# Mutations in a minibinder against a Micromonospora glyoxalase

The target was a glyoxalase from Micromonospora.

Target sequence: MTSTPVTWFEIGTDRPDEAQGFYAELFGWTFTEEGTAEGGSYRTTTAGEPTGIGGGIRALAEGAPGYAILYAEVADVAQACGRAEAAGGTVLTPPRTTPGGLTLALLRDPVGTHLGLFSSGATA

Starting binder sequence: MTRKELLEEMKELAENYPELRRYYESMAALAEEFENGELEDFSAEDVQSILIIFLGMMRRIARRQ

Co-folded model of the target and the binder:
């Protein structure tokens, strides 16, 4: 089994302008507003080019608790969820697979940290 | 960006970086499935967010090359 890459991070916050300003000031990150379907805000960054991974800031509803989450790509999301449960983790959102094969799940590790998993459905 | 615009950029990246084609094909399928009403468990917001994230990952991989 090869090493599983973390490919994306997401910061969720009800204060996205303040969060963006913090990372821009501290690290010099630049952000692009991509928007969402309902006029919401999702801002992407290539944090620490060329060596870092990319990520985004998702605007949350006022009062929603903030979070930071990593996403990892795995070959088989359902198998990874089973292994996570055997290792003491919890599957928060069971694997959902689209007709085209995209599969997504959300886990909580044994110490309470959330992690996203996905498979694009294409062969590795 | 609209879903159309996101997919157009993904297509261009996949044409220039063959290892990204799997991501583009997955996202093109997702968008078509959503438009056809085949994704009962995914909202428009879900689909938009997924497309944004995949394009971001693709942009990052392309820049590293």
């Amino acid at each position: 089994m090869t090493s599983t890459p973390v490919t994306w991070f997401e910061i969720g916050t009800d204060r996205p302008d303040e969060a963006q300003g913090f990372y821009a000031e501290l690290f010099g990150w630049t952000f692009t507003e991509e928007g969402t379907a309902e006029g919401g805000s999702y801002r992407t960054t290539t944090a620490g080019e060329p060596t870092g991974i990319g990520g985004g800031i998702r605007a949350l509803a006022e009062g929603a608790p903030g979070y930071a989450i990593l996403y990892a790509e795995v070959a088989d999301v359902a198998q990874a969820c089973g292994r996570a449960e055997a290792a003491g983790g919890t599957v928060l959102t069971p694997p959902r697979t689209t007709p085209g094969g995209l599969t997504l799940a959300l886990l909580r590790d044994p110490v309470g940290t959330h992690l996203g998993l996905f498979s694009s459905g294409a062969t590795a | 960006m609209t879903r159309k615009e996101l997919l157009e950029e993904m297509k261009e990246l996949a044409e220039n970086y063959p290892e990204l084609r799997r991501y583009y094909e997955s996202m093109a399928a997702l968008a078509e499935e959503f438009e056809n009403g085949e994704l009962e468990d995914f909202s428009a917001e879900d689909v938009q967010s997924i497309l944004i994230i995949f394009l971001g990952m693709m942009r990052r991989i392309a820049r590293r090359q």

All structures and binding effects were computed and would need confirmation by experiment.

## Round 1: A44L and F54S

The starting design was the first incumbent. On its helix 3, A44 grazed target A37, and F54 packed against target L102 and F118. The A44L/F54S mutant was predicted to bind far more loosely. It had no reliable pose, perhaps because serine could not cover that hydrophobic patch.

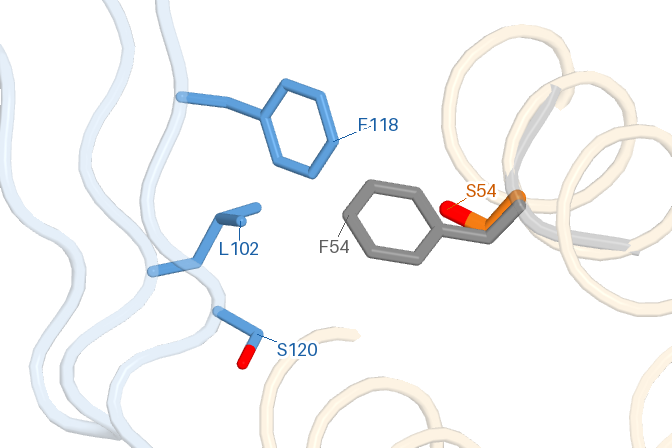
F54S overlaid on the earlier pose near target L102 and F118, with the old side chain gray, the new orange and target residues blue. These views use one predicted model apiece and draw its polar contacts as dashes; the text follows the consensus of the predictions, so the two can differ.

## Round 2: E33L, I50F and R64S

Binder E33 contacted target P99 and G100, I50 rested on target L102, and R64 hydrogen-bonded to target G52. Together, the mutations greatly weakened predicted affinity. No dependable complex emerged, leaving the cause uncertain.

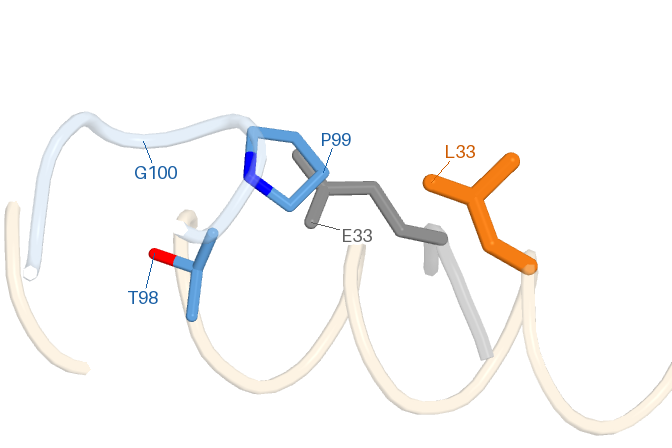
E33L beside target T98, P99 and G100.

## Round 3: D41Y, I53H and M57Y

The backbone of binder loop residue D41 hydrogen-bonded to target R96, while I53 and M57 on helix 3 shared target W8. The predicted call was reduced binding. The pose shifted, with Y41 against target P94 and R96, H53 against target W8, Y71 and F118, and Y57 bonded to target E73. Polar rings may have suited this aromatic surface poorly.

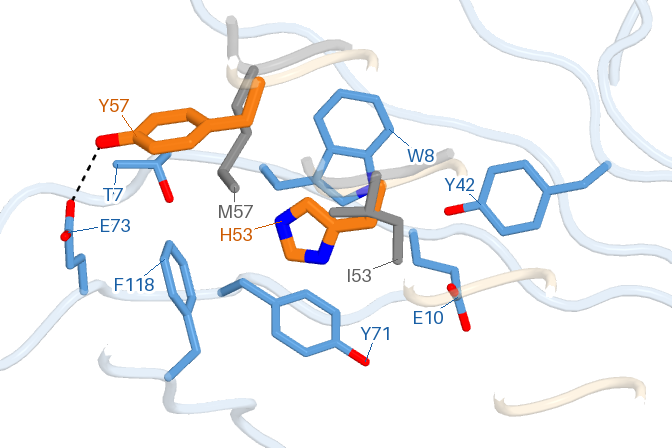
I53H and M57Y near target W8, Y71, E73 and F118.

## Round 4: E33Y and R64E

Binder E33, on helix 2, and R64, on helix 3, hydrogen-bonded to the target backbone at G100 and G52, respectively. In the model, the mutant looked like a step backward. Y33 still touched target P99, but both bonds disappeared, a plausible cause.

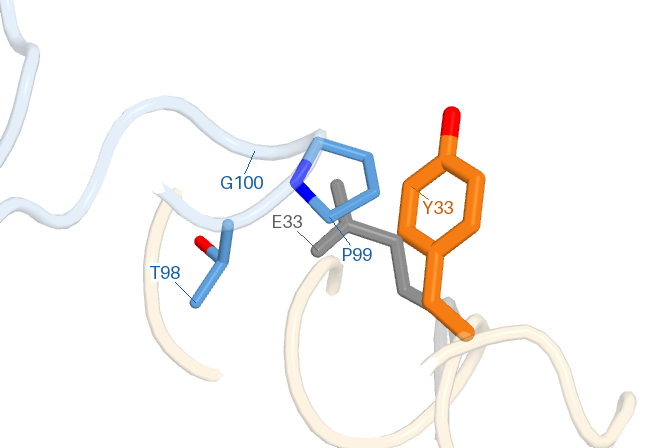
E33Y beside target T98, P99 and G100.

## Round 5: M1R and S49A

Binder M1 shared a backbone hydrogen bond with target E34, and S49 bonded to target R58. The pair neither helped nor hurt computed binding and was not kept. Both bonds were lost, possibly offset by new packing, including A49 against target Y42.

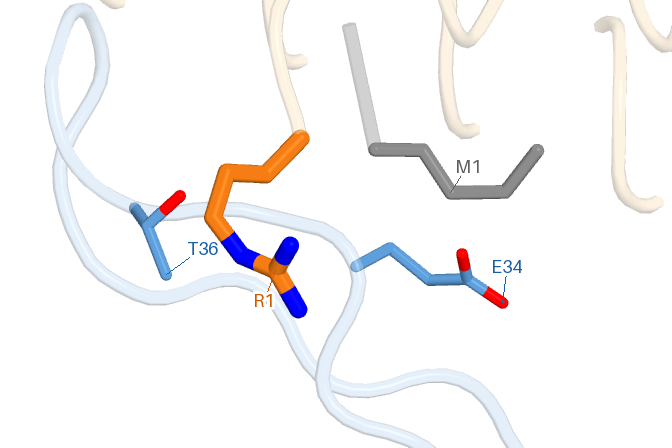
M1R near target E34 and T36.

## Round 6: M27I, E38D and I52M

Binder M27 lay against target L102, binder E38 skimmed target P99, and I52 met target E34 and Y42. The resulting design was a much looser predicted binder than the incumbent. It could not be placed reliably, so no contact explained the loss.

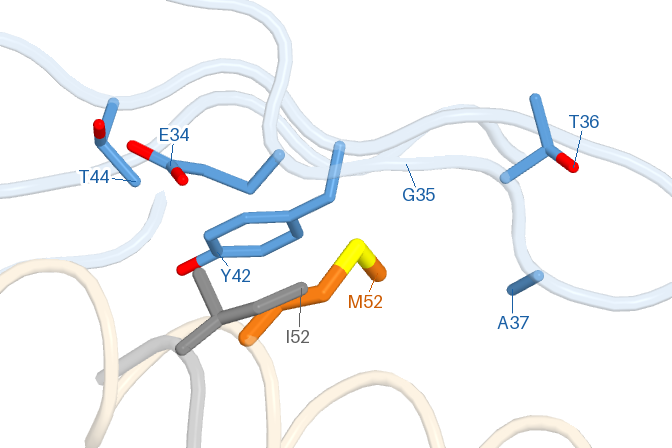
I52M near target E34, Y42 and T44.

## Round 7: I53F and R63T

On helix 3, I53 packed against target W8 and Y42, and R63 formed a salt bridge with target E49. These mutations weakened predicted affinity. F53 contacted target W8, Y71 and F118, but T63 lost the bridge. Either the missing charge or the rigid ring could have been responsible.

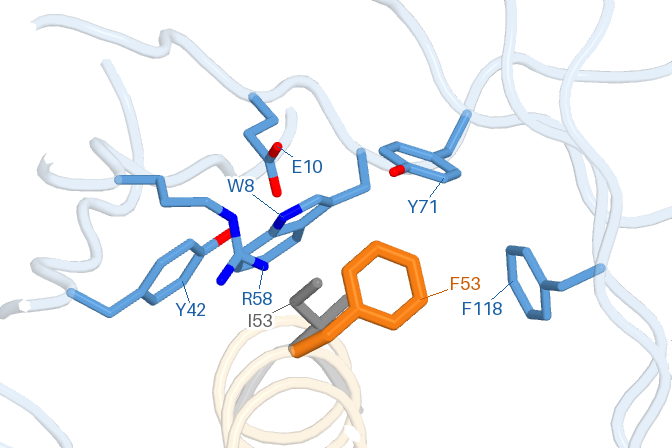
I53F among target W8, Y42, Y71 and F118.

## Round 8: R22P, Y23F and E33L

On helix 2, R22 and Y23 engaged target E73 and S120, while E33 met target P99 and G100. The prediction was sharply reduced binding. The pose was unresolved; proline may have distorted the helix, and all three mutations removed polar groups.

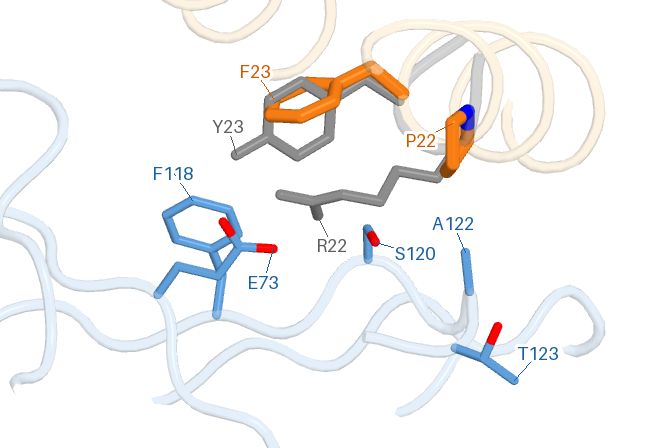
R22P and Y23F overlaid on the earlier pose near target E73 and S120.

## Round 9: R22D and M57I

Binder R22 paired with target E73, and M57 covered target T7, W8 and F118. The modelled mutant looked like a large step backward. Its placement was uncertain, but aspartate could have repelled target E73, and branched isoleucine may have fitted poorly.

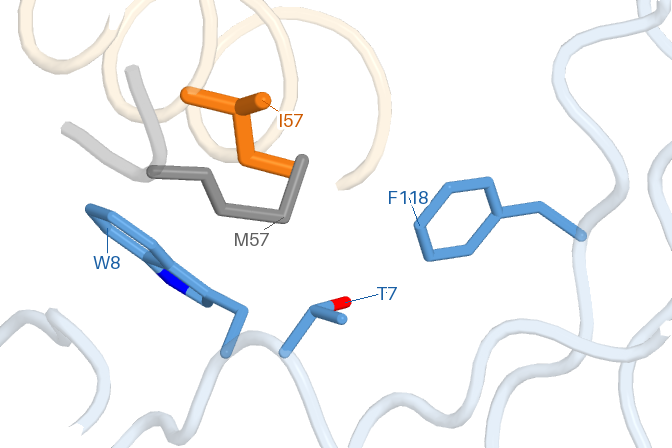
M57I beside target T7, W8 and F118.

## Round 10: R22N, E45S and I53M

Binder R22 engaged target E73 and S120, E45 bonded to target T36 and A37, and I53 touched target W8 and Y42. The combination helped predicted binding and became the incumbent.

N22 gave up the salt bridge, S45 hydrogen-bonded to target G39 and R58, and M53 packed against target W8, Y71 and F118. Binder D46 also gained a salt bridge to target R58. Histidine and phenylalanine had reached the same aromatic residues, so methionine's flexibility or the new polar network may have mattered, although neither was isolated.

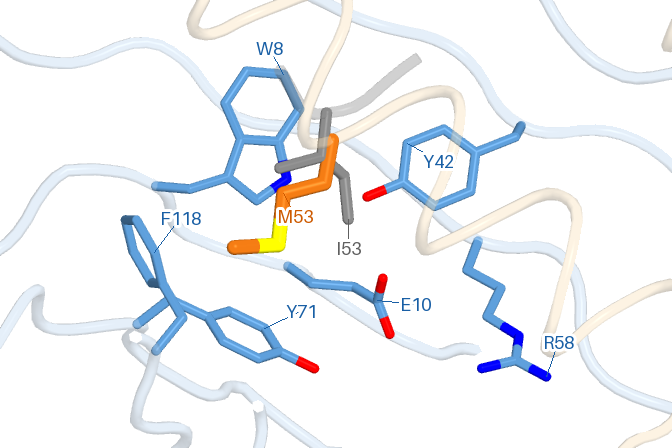
I53M among target W8, Y42, Y71 and F118.

## Round 11: E38L and Q48N

Binder loop residue E38 had no lasting contact, whereas Q48 hydrogen-bonded to the target loop at T36, G39 and G40. The mutant was predicted to bind about as tightly as the incumbent, which stayed. L38 remained free, and the shorter N48 held only target T36. The contacts did not explain this tolerance.

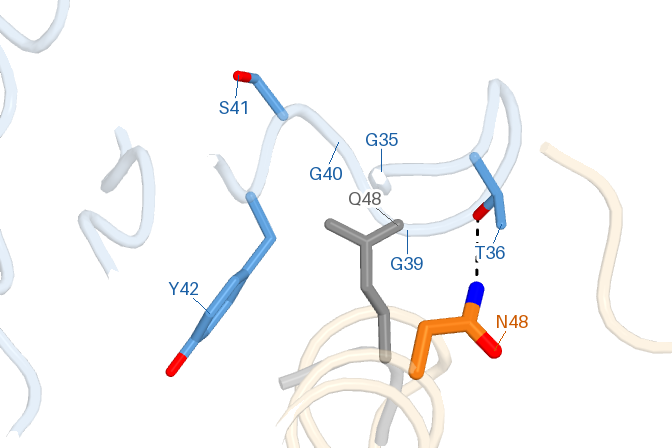
Q48N beside target T36, G39 and G40.

## Round 12: M1R and S26D

Binder M1 contacted target E34 and G35, while S26 on helix 2 only brushed target G100 and L102. The pair improved predicted affinity and was carried forward. R1 formed a salt bridge with target E34, and D26 hydrogen-bonded to the backbone of target G121. Either could have helped; M1R had made no such bridge in round 5, on a different background.

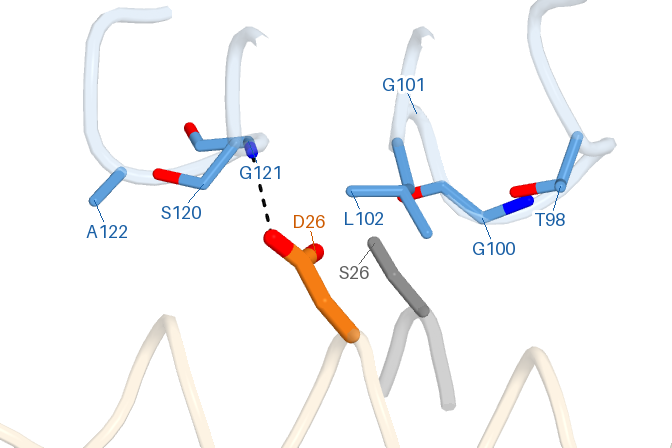
S26D near target G100, L102 and G121.

## Round 13: N22D and M53I

Binder N22 rested on target A122, and M53 on target W8, Y71 and F118. The computed call was reduced binding. D22 found no stable partner and I53 fell short of target F118, consistent with a benefit from methionine's reach.

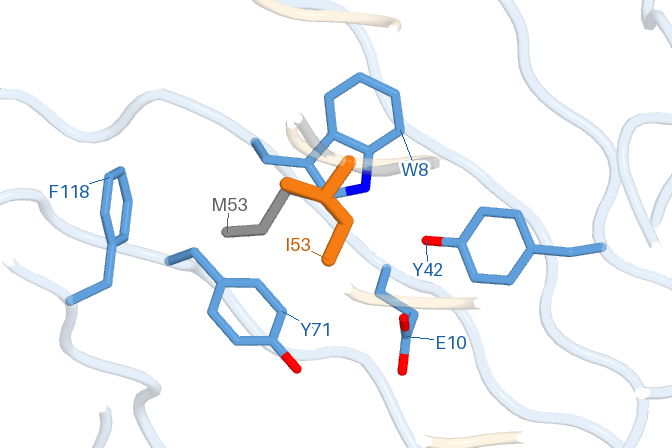
M53I among target W8, Y71 and F118.

## Round 14: L39F and D46F

Binder loop residue L39 lacked a persistent contact, while D46 paired with target R58. In the prediction, this mutant was a step backward. F39 gained packing against target R96 and T98, which apparently could not make up for the lost salt bridge.

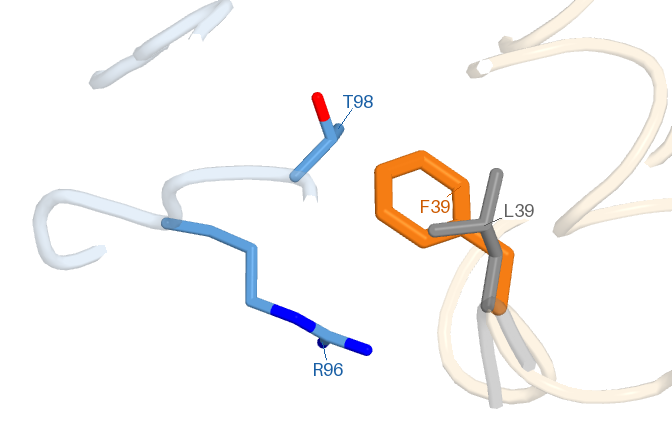
L39F beside target R96 and T98.

## Round 15: L30I and D46A

On helix 2, L30 grazed target T98; on helix 3, D46 bridged to target R58. The mutations badly hurt computed binding. I30 reached target L102 as binder M27 lost it, and A46 could not form the bridge. This second decline suggested that the aspartate mattered, though it was never changed alone.

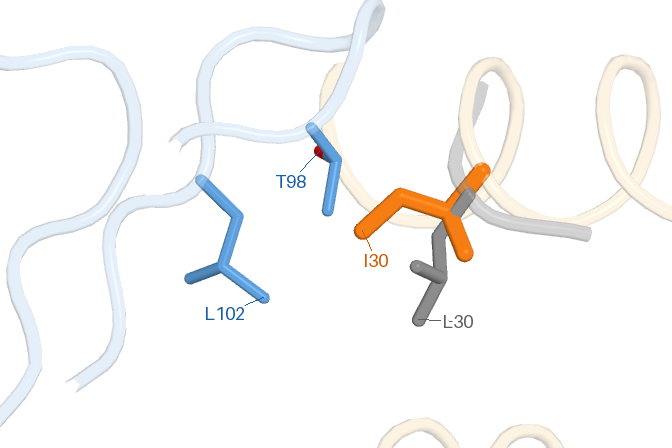
L30I near target T98 and L102.

## Round 16: S45M and S49V

Both serines on binder helix 3 hydrogen-bonded to target R58. The resulting binder was predicted to be far looser than the incumbent. M45 and V49 packed against target Y42, but both bonds and the neighboring D46 salt bridge vanished. Target R58 probably needed polar partners.

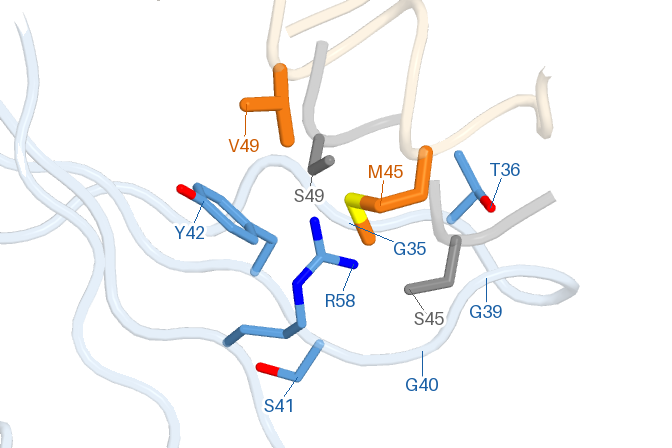
S45M and S49V near target G39, Y42 and R58.

## Round 17: R1Y, T2S and R59N

Binder R1 and R59 both formed salt bridges with target E34, while T2 lightly touched target T36. The changes greatly weakened predicted affinity. No trustworthy pose remained, possibly because both positive charges beside that glutamate were gone.

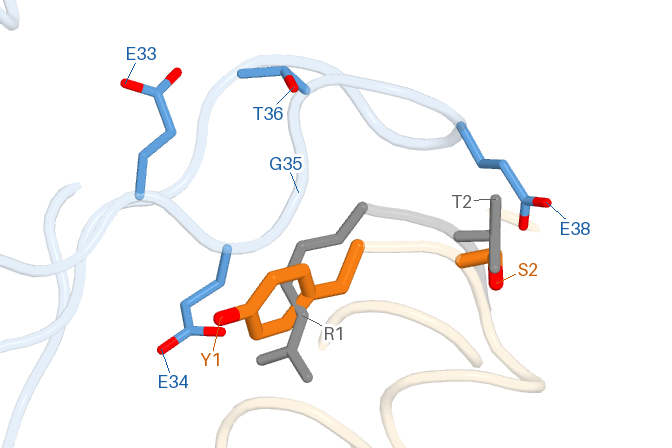
R1Y and T2S near target E34, G35 and T36.

## Round 18: D26Y, E38V and A44Y

Binder D26 bonded to target G121, binder E38 was unengaged, and A44 touched the target's own E38. The modelled mutant looked like a setback. Y26 bonded to the target backbone from S120 to A122, V38 stayed free, and Y44 kept alanine's partner. Binder N22 and Y23 lost packing, suggesting that the bulky Y26 displaced its neighbors.

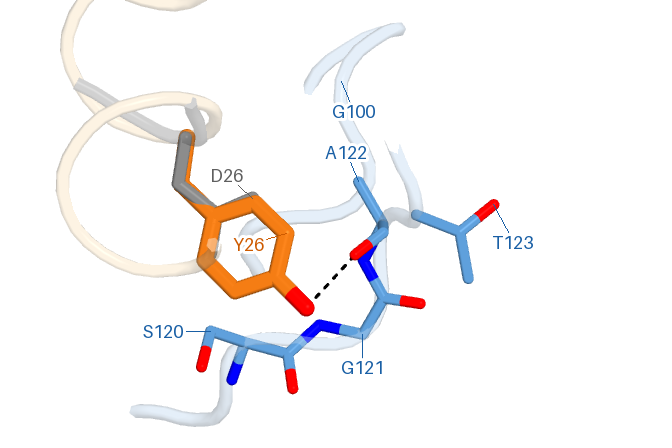
D26Y beside target S120, G121 and A122.

## Round 19: Q48S, S49A and F54L

On helix 3, Q48 held the target loop around G39, S49 bonded to target R58, and F54 covered target L102 and F118. The combination hurt predicted binding. S48 retained only target T36, A49 lost its hydrogen bond, and L54 scarcely reached target F118. Because Q48N and S49A had appeared in neutral rounds, lost packing at position 54 seemed the likeliest cause.

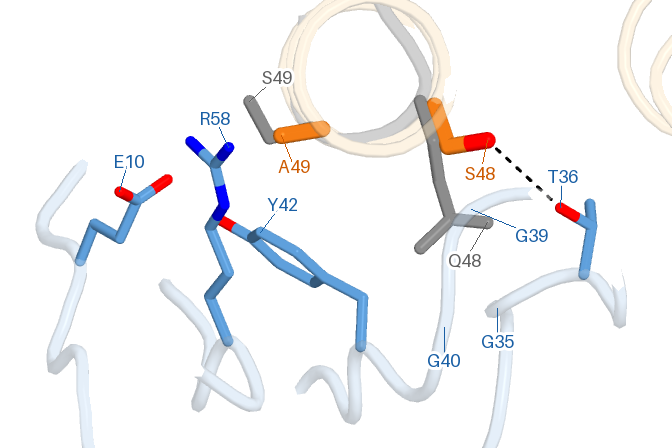
Q48S and S49A near target T36, G39, Y42 and R58.

## The final design and what the target favored

The best design came from round 12. It carried M1R, R22N, S26D, E45S and I53M and was predicted to bind far better than the start.

Final sequence: RTRKELLEEMKELAENYPELRNYYEDMAALAEEFENGELEDFSASDVQSILIMFLGMMRRIARRQ

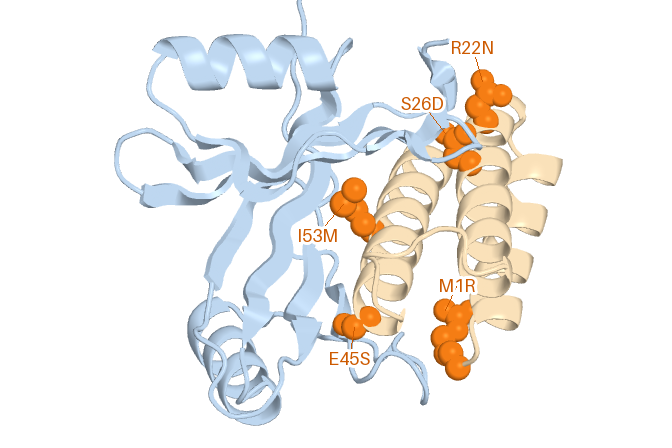
The final complex, with the target pale blue, the binder pale orange and side chains that differ from the start as orange spheres.

Because mutations were always combined, preferences at single positions remained inferences. Helix 3 carried most of the interface. The predictions favored flexible methionines at 53 and 57 and an aromatic F54 over the target patch of W8, Y71, L102 and F118. They also favored small polar residues at 45 and 49 with an acidic D46 around target R58, arginines at 1 and 59 beside target E34, and R63 beside target E49. On helix 2, they favored N22 and D26 near target G121 and A122, with M27 against target L102.

The changes to avoid, according to the predictions, were shrinking F54, placing rings at 53, putting aspartate or proline at 22, removing the arginines paired with target E34 and E49, and replacing the polar network around target R58 with hydrophobic side chains.